Client: The target is an ABM domain-containing protein from Actinomycetes, with this sequence: MIYEYAYLYITRGREAEFERALVAASPILRSAEGCRSVDLYRDVEAEGPYLLRVGWASLEDHVEKFPKSKQAPEFAAAIEHFFDREPTLRHFDSQPVGAGIG

The starting design is a minibinder of 89 residues: LPGETELERYRRIFRNAMGLFWSLRSAYREKGVDNDELFKYVAKHAYMFASGALDLEEHATEMMKAQAAQGIDALSREEIEAYARALSS

In silico complex, binder last:
């Protein structure tokens, strides 16, 4: 399992509207093959940015299957018009480093 | 593309979709158009073009339909095609 972390930049003044849109659109993403979780977090050091964390069963589910899915363009339609710049996005292993050390 | 990994393909699709979306939204805004319903379809169709679900002609057709549905006549078919062509590989 892996996590997609996407740092999102939302048009100033539209944050509450974006939050509602993401919540309403989250079933689209959760219905995609291999999607395990969808969580959105406000940045506490800056007003407006968000961190979107999406759990995928595998990297392939996100980078190969999702771009070809019916869900991808519908999710884009729901949220991308709120963005005022390109998101920063990377993929991470779901297993924490050093689990069981302490 | 030939020799392209799945991750490279994903990054290219994502980059191209966002680039086309911003180019078209900027073009609309320069003409005084700032319409959310239109921009939802701009984002959708940009993604479909970048992923290969729509070719150049199909994308332009869907964009012309989308702007007409909003009562907007700001970009020509030729302008829309030029933006899509500039961002495709």
């Amino acid at each position: 399992m892996i996590y997609e972390y996407a740092y999102l930049y939302i048009t100033r003044g539209r944050e509450a509207e974006f939050e509602r849109a993401l919540v309403a659109a989250s079933p689209i993403l959760r219905s995609a093959e291999g999607c395990r979780s969808v969580d959105l977090y406000r940045d506490v050091e800056a007003e407006g940015p968000y961190l979107l964390r999406v759990g995928w069963a595998s990297l392939e589910d996100h980078v190969e299957k999702f771009p070809k899915s019916k869900q991808a363009p519908e999710f884009a339609a729901a949220i991308e018009h709120f963005f005022d710049r390109e998101p920063t996005l990377r993929h991470f292993d779901s297993q924490p480093v050093g689990a069981g050390i302490g | 593309l030939p020799g392209e990994t799945e991750l490279e393909r994903y990054r290219r699709i994502f980059r191209n979709a966002m680039g086309l979306f911003w180019s078209l939204r900027s073009a609309y805004r320069e003409k005084g158009v700032d319409n959310d319903e239109l921009f939802k379809y701009v984002a959708k169709h940009a993604y479909m073009f970048a992923s290969g679900a729509l070719d150049l002609e199909e994308h332009a057709t869907e964009m012309m339909k989308a702007q007409a549905a909003q009562g907007i006549d700001a970009l020509s078919r030729e302008e829309i095609e030029a933006y899509a062509r500039a961002l495709s590989s």

How does it sit on the target?

Consultant: All the structures and outcomes here come from computation, not measurement. The binder uses two helices. On the first, Tyr10 lies against the target's His62, Val63 and Leu89, while Phe14, Met18, Phe21 and Trp22 cover the target stretch from Glu80 to Pro87. On the second, Lys44, Tyr47 and Met48 gather around the target's Pro73.

Client: What happens with tyrosine in place of Phe14 and aspartate in place of Lys44?

Consultant: This variant is predicted to bind far more weakly than the start. On the second helix, Lys44 forms a salt bridge with the target's Glu74 and touches its Pro73 and Ala77. Aspartate keeps only the Pro73 contact and brings a negative charge toward Glu74. On the first helix, Tyr14 only grazes the target's Pro87, where phenylalanine rests. The charge reversal is a plausible cause, though this pair alone cannot establish that.

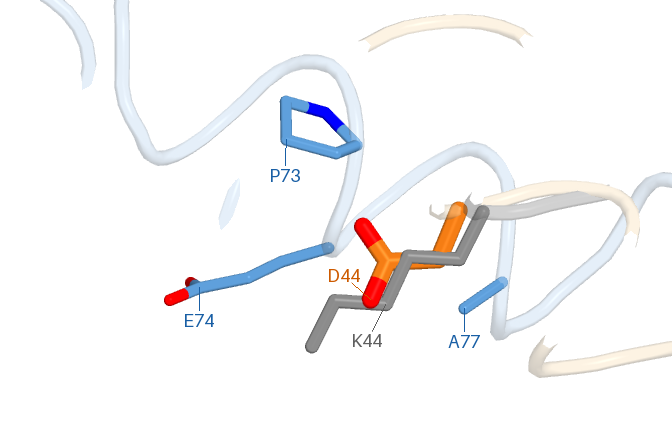
Aspartate in place of Lys44 near the target's Pro73, Glu74 and Ala77, with the old side chain gray, the new one orange and target residues blue. In every panel, a dashed line is a polar contact in that particular model; the text goes by what most predictions agree on, which may be fewer bonds.

Client: And alanine in place of Asp36?

Consultant: It scores about level with the start. This second-helix aspartate forms a salt bridge with the target's Arg14 but also sits near its Glu17. Alanine gives up the attraction and the repulsion together, so the two may cancel.

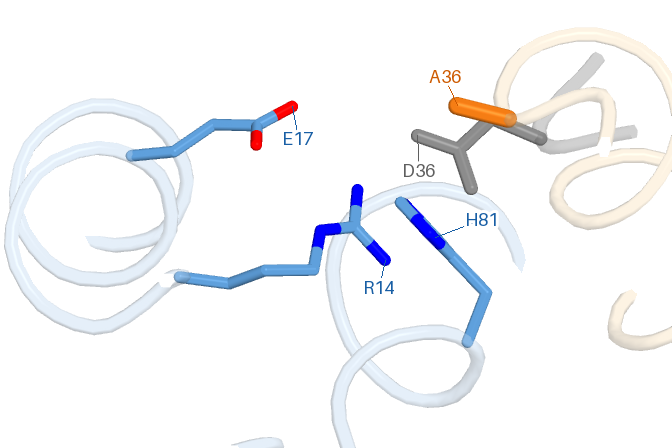
Alanine in place of Asp36, beside the target's Arg14, Glu17 and His81.

Client: What about tyrosine in place of Trp22, with valine in place of Arg25?

Consultant: Predicted binding is essentially unchanged. Valine loses the hydrogen bonds that arginine makes from the first helix to the target backbone at His81 and Phe83. Tyrosine, however, adds hydrogen bonds to the backbone of the target's Arg85 and Glu86, residues that tryptophan simply leans on. That gain may offset the loss.

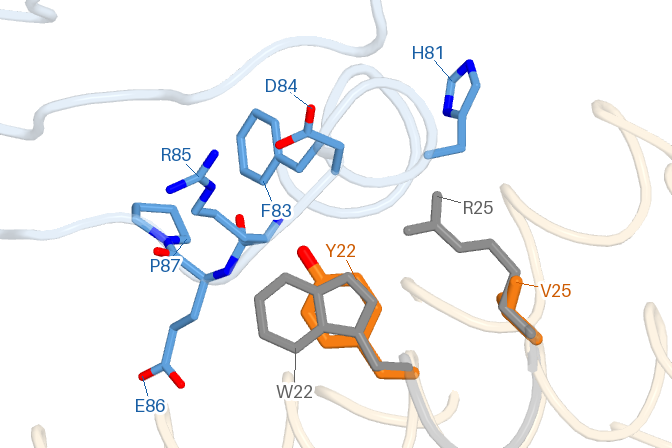
Tyrosine in place of Trp22 and valine in place of Arg25, along the target's His81 and Phe83 through Pro87.

Client: How does isoleucine in place of Arg9 fare?

Consultant: It is computed to be neutral. Neither side chain at this first-helix position keeps a steady contact with the target, which probably explains the indifference.

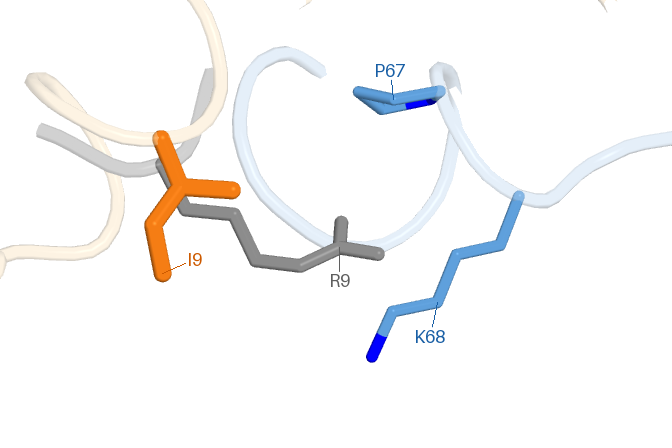
Isoleucine in place of Arg9, with the target's Pro67 and Lys68.

Client: And lysine in place of Ala43?

Consultant: That is predicted to impair binding severely. Ala43, on the second helix, lightly brushes the target's Ala76 and Glu80. The lysine variant has no reliable modelled placement, so its contacts are unknown. My inference is that a long, charged side chain lacks room there, even with a glutamate nearby.

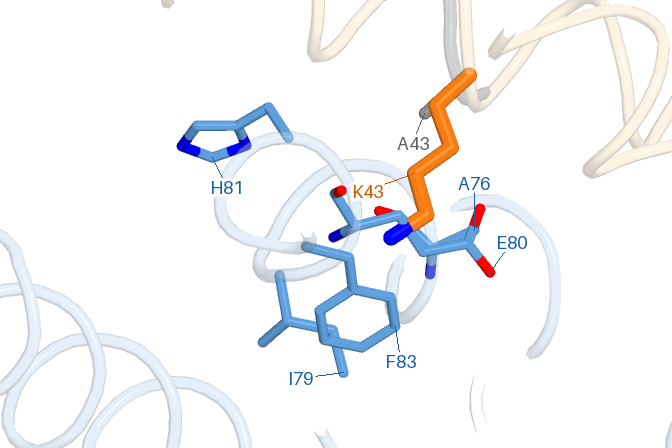
Lysine in place of Ala43, laid onto the earlier design's pose near the target's Ala76, Ile79, Glu80, His81 and Phe83.

Client: What does tyrosine in place of Phe14 do by itself?

Consultant: It scores about the same as the start. Either ring rests against the target's Pro87, so the extra hydroxyl seems tolerated. This points to the aspartate at binder position 44 as the likely cause of the earlier large drop, alone or in combination with the tyrosine.

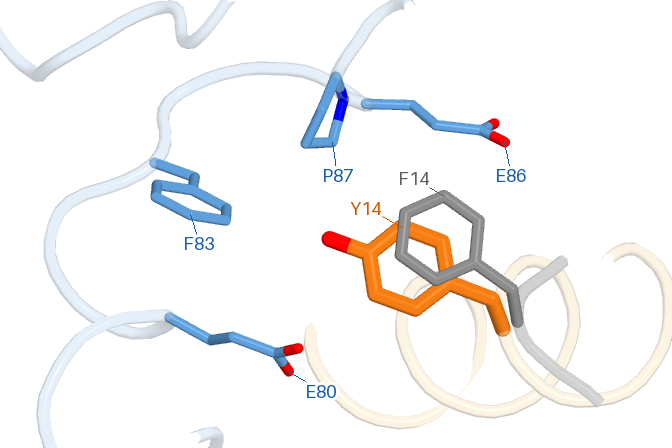
Tyrosine in place of Phe14, among the target's Glu80, Phe83, Glu86 and Pro87.

Client: Suppose we have arginine in place of Glu6 and aspartate in place of Phe39?

Consultant: Expected binding hardly moves. On the first helix, arginine turns a like-charge encounter with the target's Glu64 into a salt bridge. On the second, position 39 only skims the target's His81 with either residue. The bridge may be worth little, as is common for those exposed to water, or the aspartate may cancel a gain.

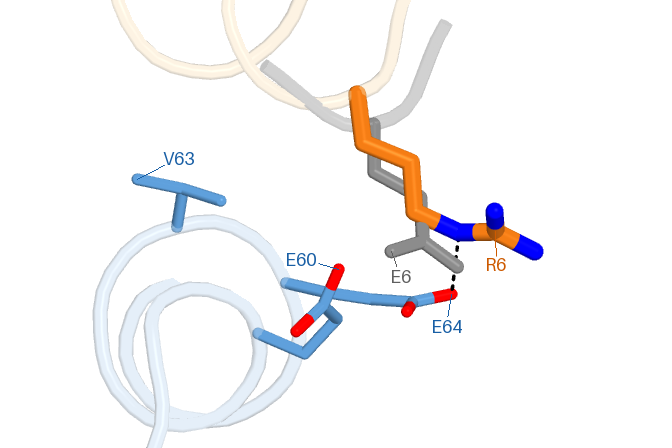
Arginine in place of Glu6, near the target's Glu60, Val63 and Glu64.

Client: What about aspartate in place of Asn35 and glycine in place of Ser51?

Consultant: The pair is computed to be strongly unfavorable, and no dependable bound arrangement emerges. In the start, the loop residue Asn35 has no lasting target contact, and Ser51 just reaches the target's Pro67, so contacts do not explain the drop. Glycine could loosen the second helix, or the added charge could be unwelcome, but neither is isolated.

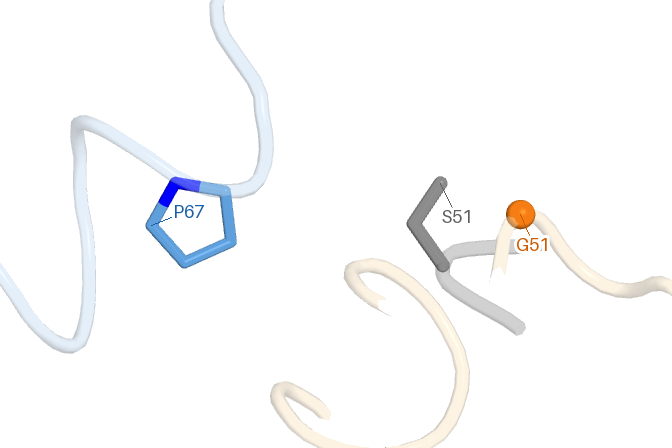
Glycine in place of Ser51, beside the target's Pro67.

Client: And proline in place of Glu6, with glutamine in place of Tyr41?

Consultant: This variant is predicted to bind more tightly and becomes the current lead, with both substitutions carried forward. Proline still touches the target's Glu64, without glutamate's repelling charge. Position 41, on the second helix, has no steady target contact before or after. Charge relief may contribute, but the variant with arginine at position 6 also removes that repulsion and gains nothing, so neither substitution can take the credit alone.

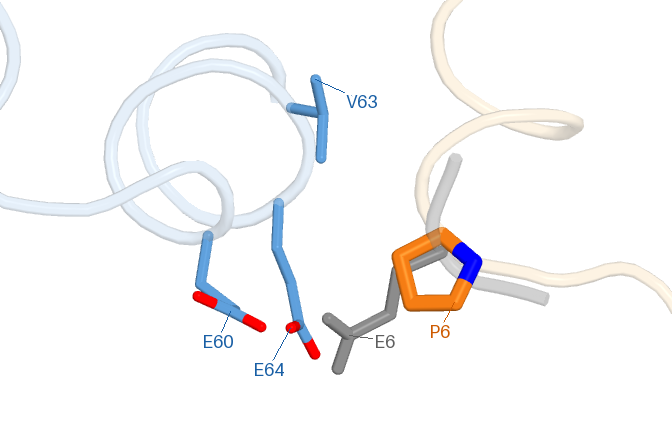
Proline in place of Glu6, near the target's Glu60, Val63 and Glu64.

Client: On that lead, what comes of tyrosine in place of Lys40 and leucine in place of Tyr47?

Consultant: Together they are predicted to diminish binding. Both sit on the second helix. Tyr47 spreads across the target's Pro67, Ala72, Pro73 and Ala76, whereas the smaller leucine reaches only Ala72 and Pro73. Tyrosine at position 40 gives up lysine's contact with the target's His81 and forms a hydrogen bond to its Glu74. Either loss of contact could matter.

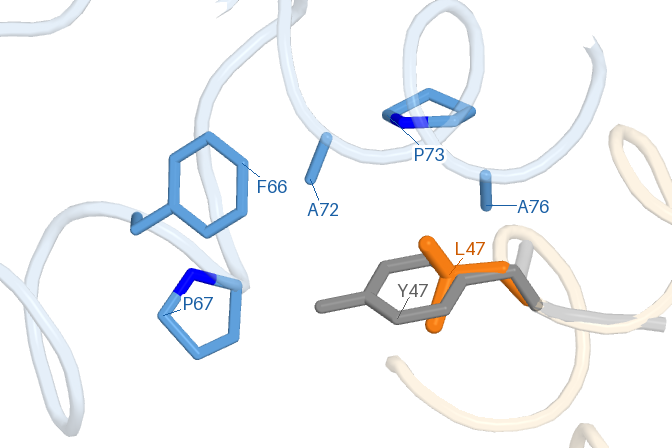
Leucine in place of Tyr47, among the target's Phe66, Pro67, Ala72, Pro73 and Ala76.

Client: How about alanine in place of Ser51 and asparagine in place of Asp73?

Consultant: The variant scores on a par with the current lead. Alanine, like serine, makes only glancing contact with the target's Pro67, and binder position 73 lies in a loop with no steady partner on the target. Alanine suits helices, so this fits the idea that glycine at position 51 is too flexible, without proving it.

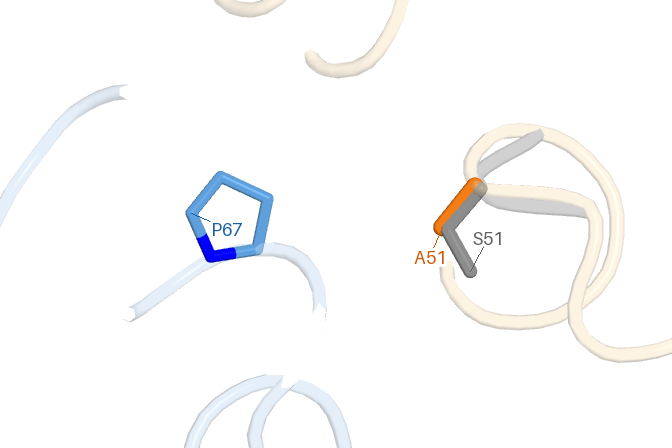
Alanine in place of Ser51, beside the target's Pro67.

Client: And tryptophan in place of Asp36?

Consultant: It scores below the current lead. The ring lies against the target's Arg14 and His81, but the salt bridge to Arg14 disappears, as do the hydrogen bonds from the binder's Arg25 to the target backbone. Since alanine loses the same bridge at no apparent cost, the likelier problem is bulk disturbing the neighbors.

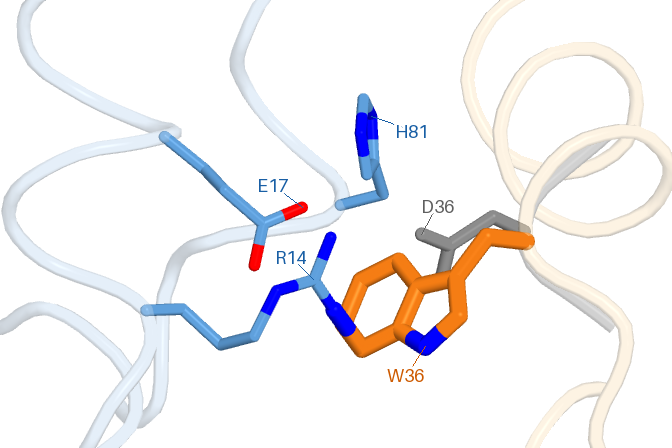
Tryptophan in place of Asp36, beside the target's Arg14, Glu17 and His81.

Client: What does valine in place of Pro6 do?

Consultant: It leaves predicted binding about where it is, so proline stays. Valine touches the target's Val63 as well as Glu64, to no evident benefit. Proline's ring therefore seems unnecessary, as another compact, uncharged residue serves equally well.

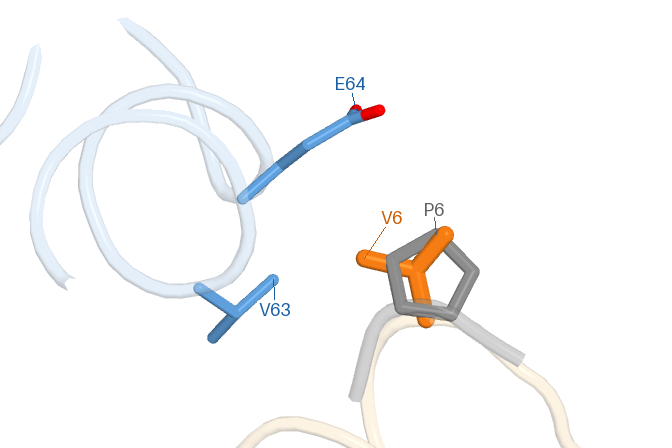
Valine in place of Pro6, next to the target's Val63 and Glu64.

Client: And tyrosine in place of Lys40, alone?

Consultant: That is predicted to impair binding. Lysine lies along the target's Ala77 and His81. Tyrosine keeps Ala77, adds Ala78 and hydrogen bonds to Glu74, but leaves His81. The new bond apparently does not repay losing that contact, or losing a positive charge near an acidic target helix. This substitution could also account for the drop when paired with leucine at position 47, so leucine's own effect remains unknown.

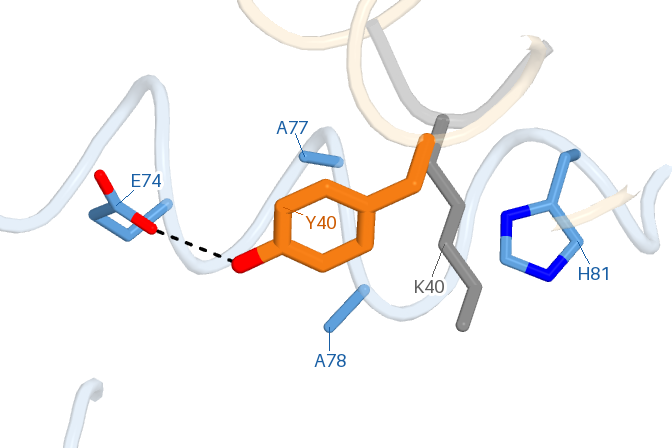
Tyrosine in place of Lys40, with the target's Glu74, Ala77, Ala78 and His81.

Client: What about phenylalanine in place of Trp22?

Consultant: It is predicted to improve binding and joins the current lead. Tryptophan meets the target's Arg85 and Glu86, while phenylalanine nestles along the loop from Phe83 through Glu86. The binder's Met18 also gains contact with the target's Glu86, and its Asp36 with the target's His81. The smaller ring seems to let the first helix fit this loop more closely.

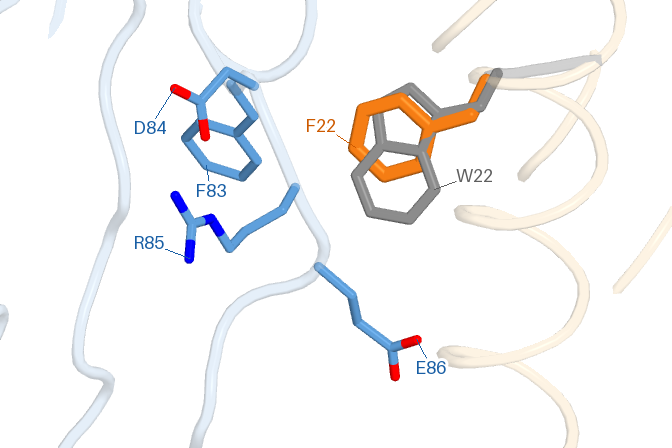
Phenylalanine in place of Trp22, along the target's Phe83, Asp84, Arg85 and Glu86.

Client: And methionine in place of Ile13?

Consultant: This is predicted to boost binding and is carried forward. From the first helix, isoleucine scarcely reaches the target's Pro67, while the longer, more flexible methionine settles against it. The binder's Tyr10 also gains a hydrogen bond to the target's His62, and its Tyr47 gains contact with the target's Ala76. Better nonpolar coverage of Pro67 plausibly helps seat both helices.

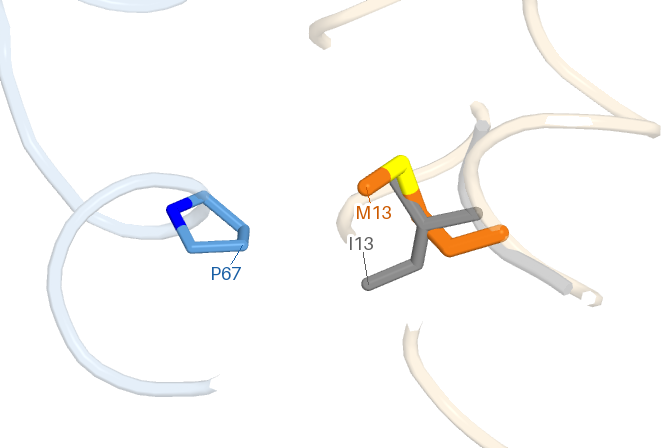
Methionine in place of Ile13, beside the target's Pro67.

Client: Which design comes out best overall?

Consultant: The one with proline in place of Glu6, methionine in place of Ile13, phenylalanine in place of Trp22 and glutamine in place of Tyr41. It scores far above the start, and its interface is predicted with confidence.

Its sequence is: LPGETPLERYRRMFRNAMGLFFSLRSAYREKGVDNDELFKQVAKHAYMFASGALDLEEHATEMMKAQAAQGIDALSREEIEAYARALSS

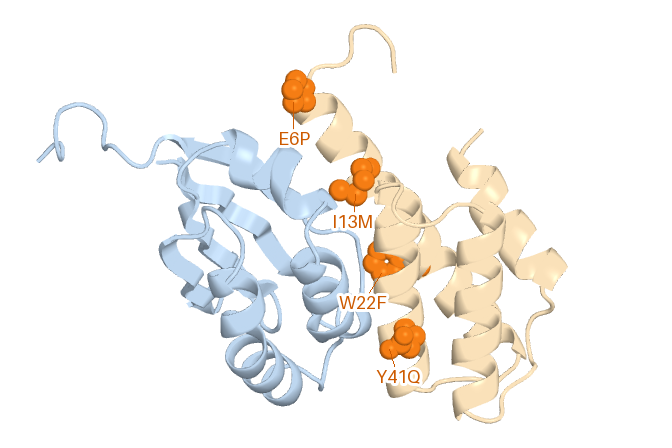
The whole final complex, with the target pale blue, the binder pale orange and the side chains that differ from the start as orange spheres.

Client: So what does this target want from a binder?

Consultant: The predictions favor closely fitting nonpolar and aromatic side chains. On the binder's first helix, that means Tyr10 against the target's His62 and Val63, methionine at 13 reaching its Pro67, and phenylalanine or tyrosine at 14 over its Pro87. The binder's Met18 and Phe21 cover the area around the target's Glu80, and phenylalanine is preferred to tryptophan at 22, against the loop that follows.

On the second helix, they favor keeping Tyr47 and Met48 around the target's Pro73, Lys44 paired with its Glu74, and Lys40 beside its His81. Proline or valine suits binder position 6, at least alongside glutamine at 41.

They argue against lysine at binder position 43, where a small residue seems needed, and against tryptophan at 36 or tyrosine at 40. Aspartate at 44 is probably harmful, and aspartate at 35 with glycine at 51 is best avoided. An added salt bridge or hydrogen bond does not by itself ensure tighter predicted binding.